# Design review: a minibinder for an archaeal ASCH domain-containing protein

The target is an ASCH domain-containing protein from Archaea.

Target sequence: MPWISTKSADKLVFGQVIKLEIGKVMRVESFKGDRWVEITKIREDLFKIVESGFKKTTYENVSEKDLKNLLKRIFDEEFPRSHQLRVSIHSS

Starting binder sequence: SKKLRRMVRRVRREMSEKEIRDFLSEYMDDPEDIEEFFRVIDLIENGEDEKVSAEYLQFAEIMLDFMLDYVRERRRRLQ

Folding the sequences together gives this model.
Amino acid sequence: MPWISTKSADKLVFGQVIKLEIGKVMRVESFKGDRWVEITKIREDLFKIVESGFKKTTYENVSEKDLKNLLKRIFDEEFPRSHQLRVSIHSS
Amino acid sequence: SKKLRRMVRRVRREMSEKEIRDFLSEYMDDPEDIEEFFRVIDLIENGEDEKVSAEYLQFAEIMLDFMLDYVRERRRRLQ
């Protein structure tokens, strides 16, 4: 499984998350897998984000409008020293 | 798969090898990962998907789709 660079991960993840099929989850995790973020598309323009790492937080009812900035903040908080991240897509 | 094969062919039709490398370098720090991506898309184009892990095929689809978004945006700007 290839790793993606953290420097541009938010751009790739945002672009893919907005195109997810409804009910699909995009997972982003640190090298050891001990810190991760999951983004679920609930319906058009409605997302749920689960963060598990330095914080354990669930963000309900996230609109696409707010998604990009929220992902950037969460990635900065959870992956501050990570150079590489793993991305995958699963069914919820 | 037929879908992935079509995606590879379209990317290679629209982007030079240099353009693909430049694109991938934004998302992959290790040059060996970029070369692995090229090996994988060669296998896909030749119908040898079974030699690639399911996890990597999903990753390849993600990256190919992202490259096709770039191609579509580039065309829009040239109009």
């Amino acid at each position: 499984m290839p790793w993606i660079s953290t420097k541009s991960a938010d751009k790739l993840v945002f672009g893919q998350v907005i195109k997810l099929e409804i009910g699909k989850v995009m997972r982003v995790e640190s090298f050891k897998g001990d810190r991760w973020v999951e983004i679920t598309k609930i319906r058009e323009d409605l997302f749920k984000i689960v963060e598990s790492g330095f914080k354990k937080t669930t963000y309900e009812n996230v609109s696409e409008k707010d998604l990009k900035n929220l992902l950037k903040r969460i990635f900065d908080e959870e992956f501050p020293r990570s150079h590489q991240l793993r991305v995958s897509i699963h069914s919820s | 798969s037929k879908k992935l094969r079509r995606m590879v062919r379209r990317v290679r039709r629209e982007m030079s090898e240099k353009e693909i490398r430049d694109f991938l370098s934004e998302y992959m720090d290790d040059p060996e990962d970029i070369e692995e991506f090229f090996r994988v898309i060669d296998l896909i184009e030749n119908g040898e998907d079974e030699k690639v892990s399911a996890e990597y095929l999903q990753f390849a689809e993600i990256m190919l789709d992202f490259m096709l978004d770039y191609v579509r945006e580039r065309r829009r700007r040239l109009q």

Every structure and binding outcome described here is a computational prediction, not a measurement.

## 1. Binder position 66

Predicted binding verdict for phenylalanine 66 to histidine in the binder: improved. Both rings, on helix 4, rest against target Lys11 and Leu12. The smaller, more polar histidine may better suit a surface that mixes charge with hydrocarbon. Elsewhere, binder Ile62 picks up target Leu12, and binder Glu26 trades a backbone hydrogen bond to target Ser8 for packing. This candidate becomes the incumbent, the design on which further changes are made.

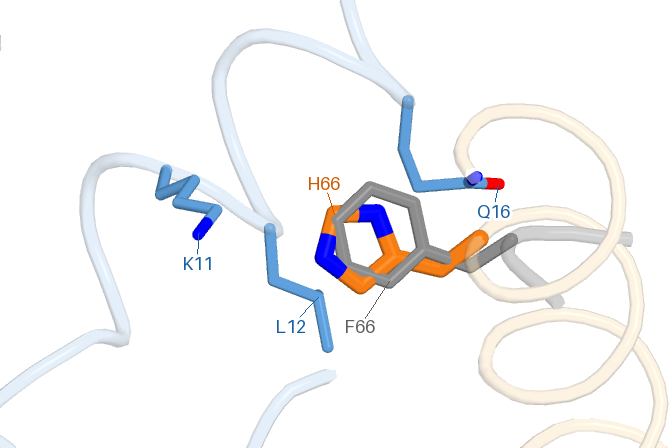
Phenylalanine 66 to histidine, with the old side chain in gray, the new one in orange, and target Lys11, Leu12 and Gln16 in blue. Only one of the repeated predictions is pictured each time, with dashes for its possible hydrogen bonds; the text counts only contacts that most of the models share.

## 2. Binder position 62

The binder bearing isoleucine 62 to leucine is predicted to engage the target more tightly than the incumbent does. This helix 4 residue keeps target Gln16 and Ile89 but gives up Leu12, while binder Asp65 settles against Gln16. Leucine branches farther from the backbone and generally suits helices better, either of which could explain the gain. The change is kept.

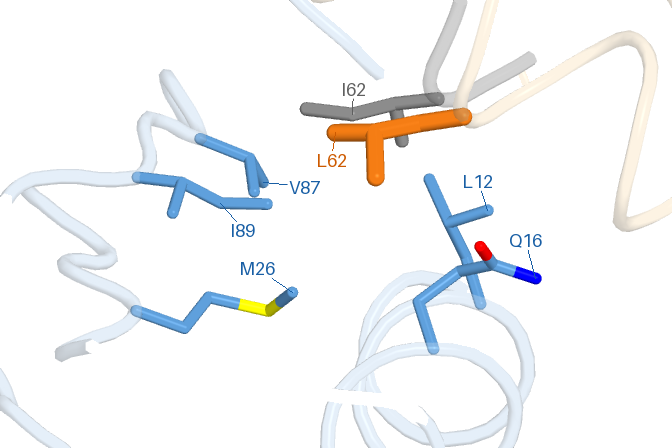
Isoleucine 62 to leucine, among target Leu12, Gln16, Met26, Val87 and Ile89.

## 3. Binder positions 65 and 78

With aspartate 65 to serine and leucine 78 to alanine, the computed outcome is a binder likely tighter than the incumbent. Asp65 hydrogen-bonds to target Gln16 and forms a salt bridge with target Lys19. Ser65 hydrogen-bonds to both, and binder Asp69 gains its own bond to Gln16. Position 78 has no lasting target contact either way, so serine is the more plausible contributor, though neither change is tested alone. Both carry forward.

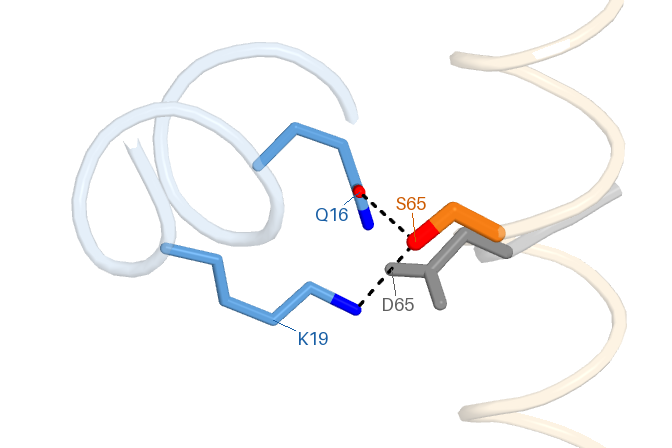
Aspartate 65 to serine, beside target Gln16 and Lys19.

## 4. Binder position 28

Predicted verdict for methionine 28 to leucine in the binder: steady. Methionine in this loop makes no consistent contact with the target, whereas leucine reaches target Pro2. The added hydrophobic contact appears insufficient by itself, and the incumbent stays.

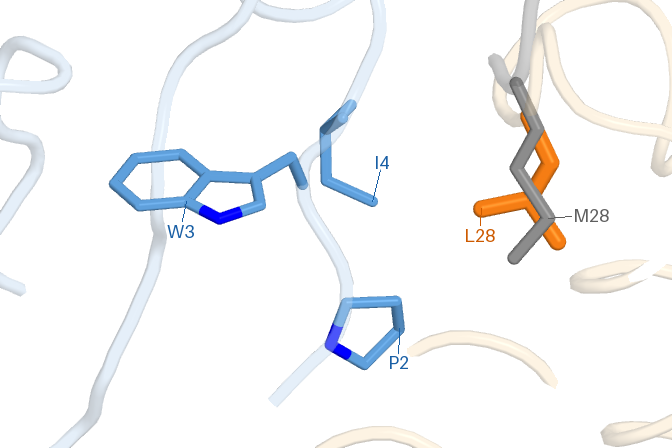
Methionine 28 to leucine, near target Pro2, Trp3 and Ile4.

## 5. Binder positions 58 and 65

The binder bearing glutamine 58 to valine and serine 65 to aspartate is expected to hold the target far less tightly than the incumbent does. Gln58, on helix 4, lies against target Ser88 and Ile89 and hydrogen-bonds to the Ile89 backbone. Short, nonpolar valine loses all of this. Asp65 recovers its salt bridge to target Lys19, but binder Asp69 loses its bond to target Gln16. Either change could be costly, and neither is kept.

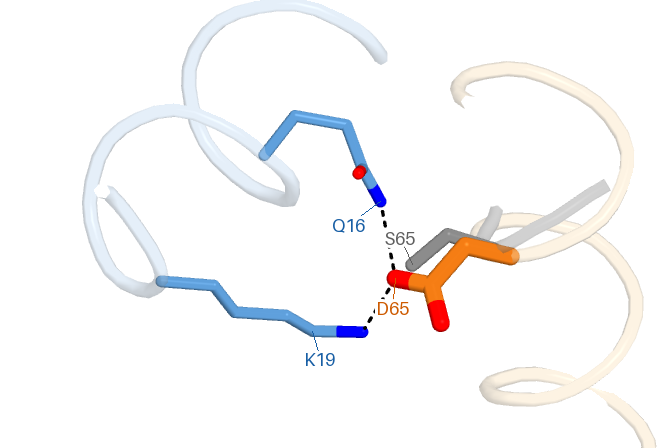
Serine 65 to aspartate, beside target Gln16 and Lys19.

## 6. Binder position 66

For histidine 66 to phenylalanine, the modelled outcome is a binder likely much looser than the incumbent. In the incumbent, histidine touches target Leu12, while phenylalanine spreads across Lys11, Leu12 and Gln16. Binder Glu26 also stops packing against target Ser8. Broader contact brings no benefit, perhaps because a nonpolar ring cannot satisfy the polar groups it covers. Histidine stays.

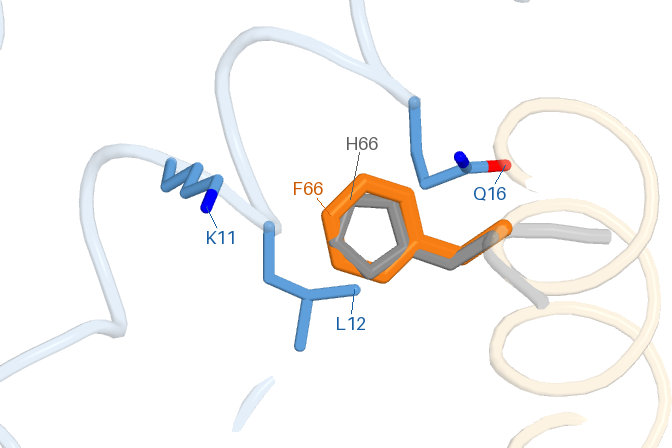
Histidine 66 to phenylalanine, with target Lys11, Leu12 and Gln16.

## 7. Binder positions 33 and 58

Computed binding verdict for aspartate 33 to tyrosine with glutamine 58 to tryptophan: greatly worsened. On helix 3, Tyr33 only grazes target Met1 and Gln84, where aspartate has no stable contact. Trp58 covers target Val87, Ser88 and Ile89 but lacks glutamine's backbone hydrogen bond. Binder Glu55 gains a salt bridge to target Arg86, and binder Tyr56 leaves target Pro2. The missing hydrogen bond may outweigh the gains, although the paired changes leave the cause open. Both are discarded.

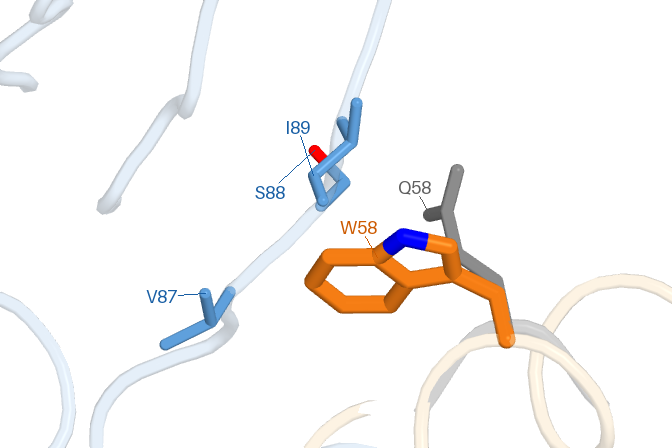
Glutamine 58 to tryptophan, alongside target Val87, Ser88 and Ile89.

## 8. Binder positions 56 and 65

The binder bearing tyrosine 56 to glutamate and serine 65 to tyrosine is predicted to engage far more weakly than the incumbent. It has no reliable placement on the target, so its contacts are unknown. One change removes a ring that rests on target Pro2, and the other puts a bulky ring where serine bonds to target Gln16 and Lys19. Either could disturb helix 4's fit, and the incumbent stands.

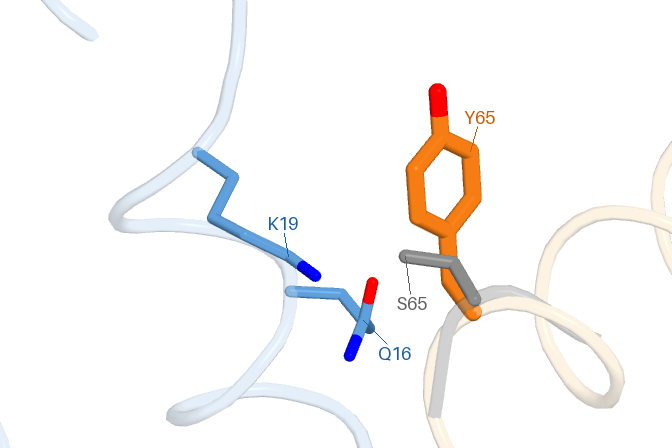
Serine 65 to tyrosine, with the variant overlaid on the incumbent's pose near target Gln16 and Lys19.

## 9. Binder positions 55 and 58

With glutamate 55 to phenylalanine and glutamine 58 to isoleucine, the prediction is a binder likely far looser than the incumbent. Phe55 reaches target Met1, where glutamate has no steady partner. Ile58 still touches target Ile89 but loses Ser88 and the backbone hydrogen bond. This again suggests that hydrophobic contact cannot replace the glutamine amide, though Phe55 may share the blame. The candidate is dropped.

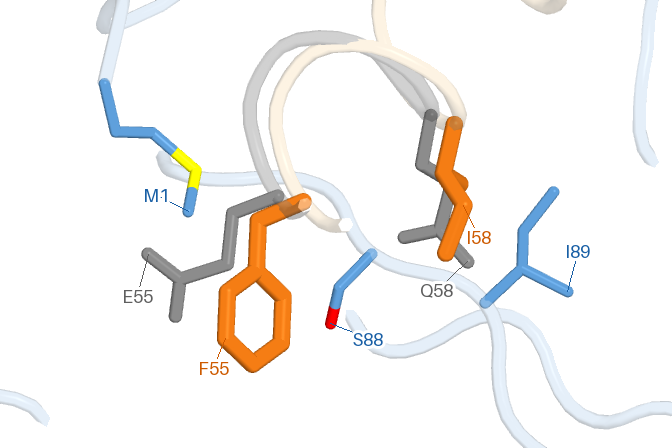
Glutamine 58 to isoleucine and glutamate 55 to phenylalanine, with target Met1, Ser88 and Ile89.

## 10. Binder position 33

Modelled binding verdict for aspartate 33 to alanine: steady. Neither side chain keeps up a contact with the target, which fits the apparent indifference to losing this helix 3 charge. The incumbent retains aspartate.

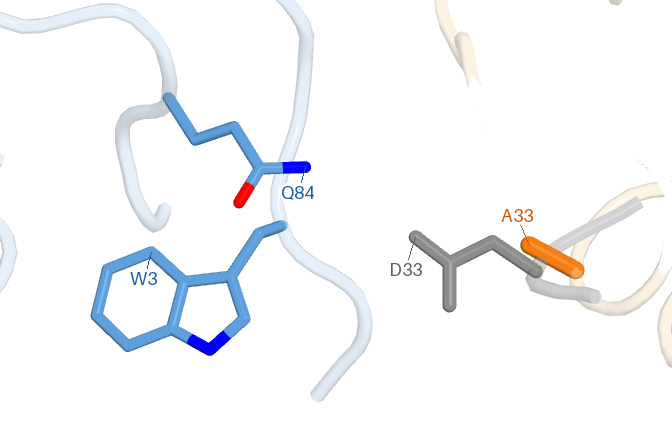
Aspartate 33 to alanine, shown with target Trp3 and Gln84.

## 11. Binder position 26

The binder bearing glutamate 26 to serine is predicted to engage the target less tightly than the incumbent does. From helix 2, glutamate touches and hydrogen-bonds to target Ser8 and forms a salt bridge with target Lys11. Serine makes only a backbone hydrogen bond to Ser8. The lost reach and charge pairing probably account for the decline, and glutamate stays.

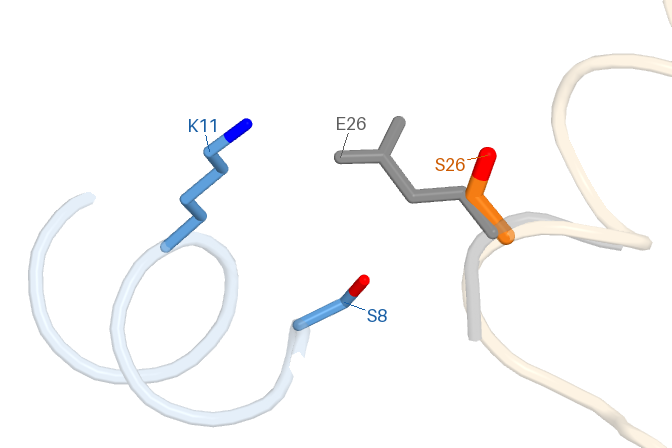
Glutamate 26 to serine, beside target Ser8 and Lys11.

## 12. Binder positions 58 and 63

For glutamine 58 to threonine with methionine 63 to glycine, the computed outcome is a binder likely much looser than the incumbent. No dependable bound arrangement emerges. Threonine is probably too short to reproduce glutamine's bond to the target Ile89 backbone. Met63 only brushes target Ile4 and Leu12, but glycine could destabilize helix 4. The effects cannot be separated, and neither change is adopted.

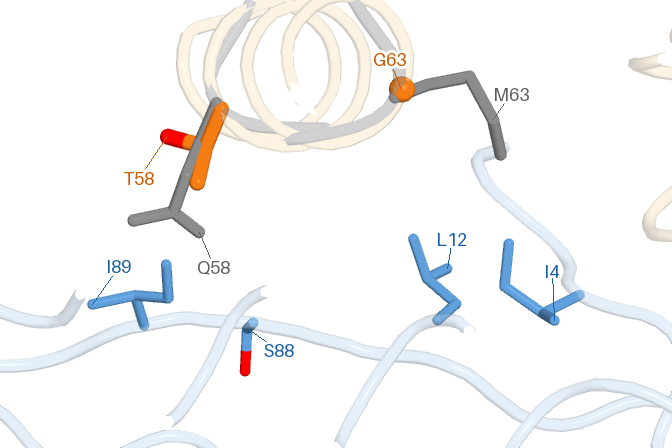
Glutamine 58 to threonine and methionine 63 to glycine, overlaid on the incumbent's pose with target Ile4, Leu12, Ser88 and Ile89.

## 13. Binder position 62

Predicted binding verdict for leucine 62 to tryptophan: sharply worsened. Leucine fits against Gln16 on a target helix and Ile89 on a target strand. The tryptophan candidate cannot be placed with confidence, so crowding by its double ring is only an inference. Leucine remains.

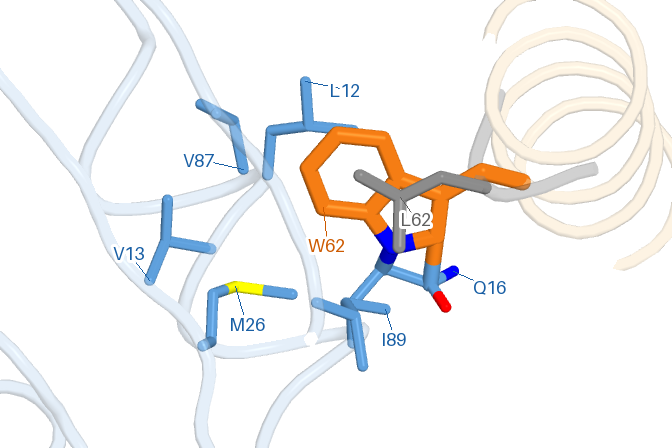
Leucine 62 to tryptophan, among target Leu12, Val13, Gln16, Met26, Val87 and Ile89.

## 14. Binder position 62

The binder bearing leucine 62 to phenylalanine is expected to grip the target far less tightly than the incumbent does. The ring keeps target Ile89 and reaches Met26 and Val87, all on strands, but loses the helical Gln16. Shape seems to matter more here than added hydrophobic surface. The incumbent is unchanged.

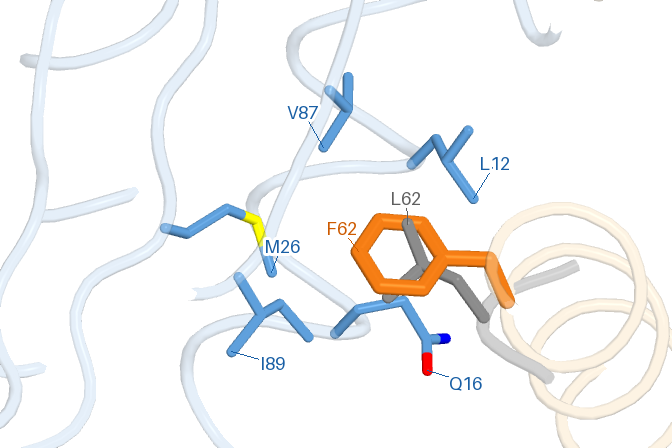
Leucine 62 to phenylalanine, with target Leu12, Gln16, Met26, Val87 and Ile89.

## 15. Binder position 59

With phenylalanine 59 to serine, the modelled result is a binder likely far looser than the incumbent. The helix 4 ring lies against target Pro2 and Ile4, whereas serine touches Pro2 and Trp3 and hydrogen-bonds to the Pro2 backbone.

The wider interface rearranges. Binder Met28 and Glu36 pick up target Trp3, and binder Asp29 bonds to target Ser5. Meanwhile, binder Glu26 lets go of target Ser8, and binder Gln58 loses its bond to target Ile89. The ring may therefore help set the whole binder's position, and it is retained.

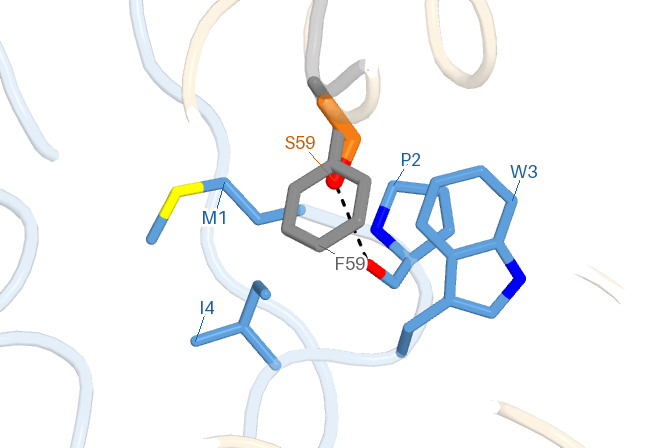
Phenylalanine 59 to serine, with the old binder overlaid on the new pose beside target Met1, Pro2, Trp3 and Ile4.

## 16. Binder position 62

Computed binding verdict for leucine 62 to valine: greatly worsened. Valine keeps target Gln16 and adds Leu12 but no longer reaches Ile89. Where phenylalanine loses the target helix, valine loses the strand, suggesting that this position needs to span both. Leucine stays.

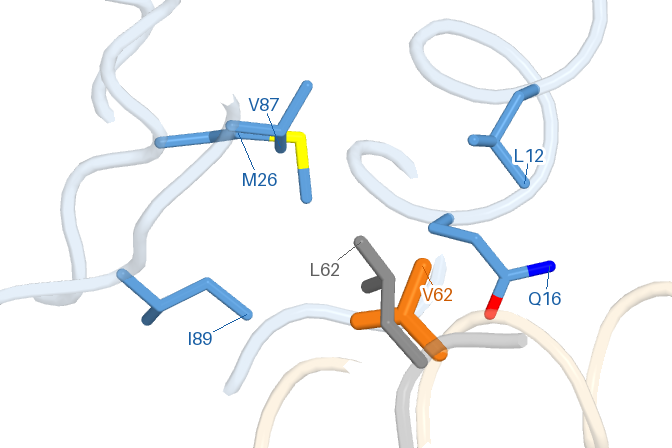
Leucine 62 to valine, among target Leu12, Gln16, Met26, Val87 and Ile89.

## 17. Binder positions 27 and 62

The binder bearing tyrosine 27 to isoleucine and leucine 62 to tyrosine is predicted to bind far less tightly than the incumbent. Its position on the target is uncertain. In the incumbent, Tyr27 on helix 2 leans on target Ser8 and Leu12 and shares a backbone-to-backbone hydrogen bond with Ser5. Losing that ring may hurt, but the other aromatics at position 62 suggest that Tyr62 alone could suffice. Both changes are set aside.

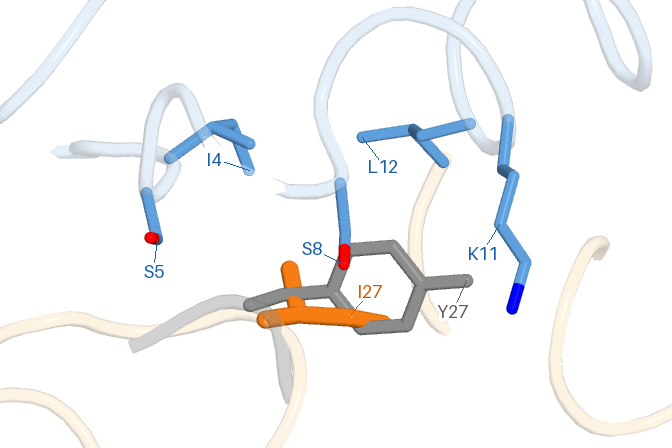
Tyrosine 27 to isoleucine, overlaid on the incumbent's pose with target Ile4, Ser5, Ser8, Lys11 and Leu12.

## 18. Binder positions 28 and 29

For methionine 28 to leucine with aspartate 29 to alanine, the computed outcome is a binder likely tighter than the incumbent. Leu28 again adds contact with target Pro2, while its loop neighbor Ala29 gives up a salt bridge to target Lys7. Binder Met63 settles onto target Leu12, and binder Glu26 loses packing and a hydrogen bond with target Ser8.

Since Leu28 alone makes little difference, Ala29 appears to help, at least alongside it. The contacts do not clearly explain why. Both changes join the incumbent.

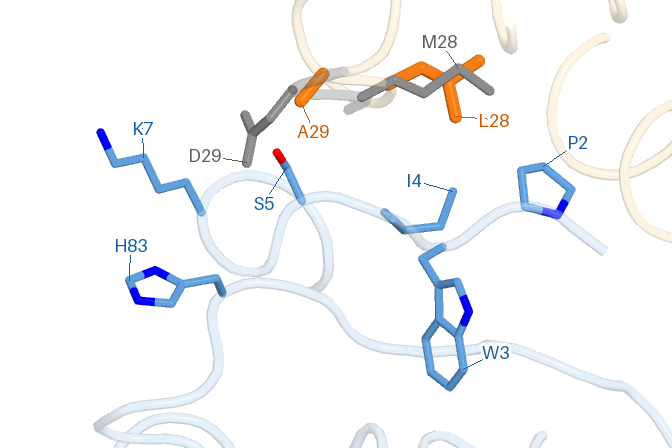
Methionine 28 to leucine and aspartate 29 to alanine, with target Pro2, Trp3, Ile4, Ser5, Lys7 and His83.

## 19. Binder position 59

Predicted binding verdict for phenylalanine 59 to lysine: severely worsened. The incumbent's ring covers target Met1, Pro2 and Ile4, while the lysine candidate yields no trustworthy pose. A flexible, charged side chain is probably a poor match for this nonpolar patch, consistent with the serine result. Phenylalanine stays.

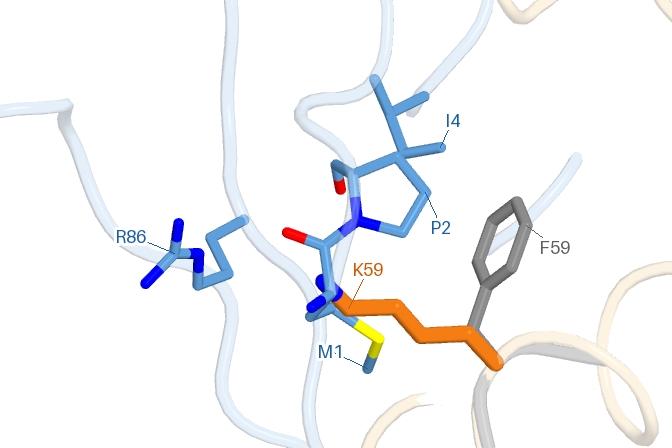
Phenylalanine 59 to lysine, overlaid on the incumbent's pose near target Met1, Pro2, Ile4 and Arg86.

## What this target wants from a binder

Candidate 18 is the best design overall, with far better predicted binding than the start. It carries Leu28, Ala29, Leu62, Ser65, His66 and Ala78.

Final binder sequence: SKKLRRMVRRVRREMSEKEIRDFLSEYLADPEDIEEFFRVIDLIENGEDEKVSAEYLQFAELMLSHMLDYVRERRRRAQ

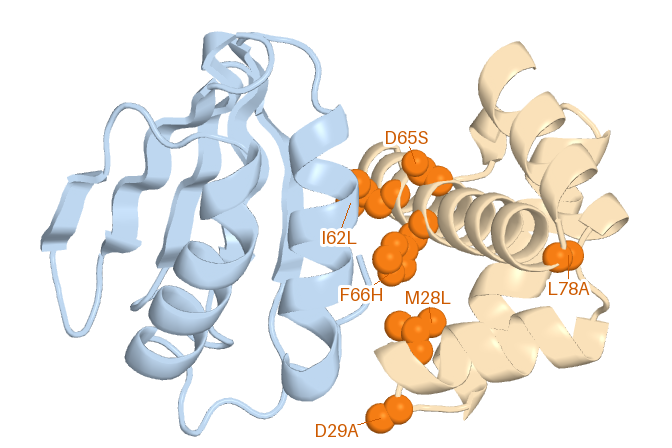
The final complex, with the target in pale blue, the binder in pale orange, and side chains that differ from the start as orange spheres.

The predictions favor an interface carried mainly by binder helix 4. They prefer a hydrophobic ring, Phe59, on the target's N-terminal loop, and Leu62 spanning target Gln16 and Ile89. They also support Gln58, whose amide bonds to the target Ile89 backbone, although every replacement there comes with a second change.

Around target Gln16 and Lys19, the favored binder residues are polar. Ser65, His66 and Asp69 all hydrogen-bond to Gln16 in the final model, and Ser65 and Asp69 also engage Lys19. On helix 2, the preferred design keeps acidic Glu26 against target Lys11 and aromatic Tyr27 against target Ile4, Ser8 and Leu12, followed by the Leu28 and Ala29 pair in the loop.

The predictions argue against aromatics or valine at binder position 62, serine or lysine at 59, phenylalanine at 66, serine at 26, and giving up the amide at 58. Throughout, they favor matching shape and polarity over simply touching more of the target.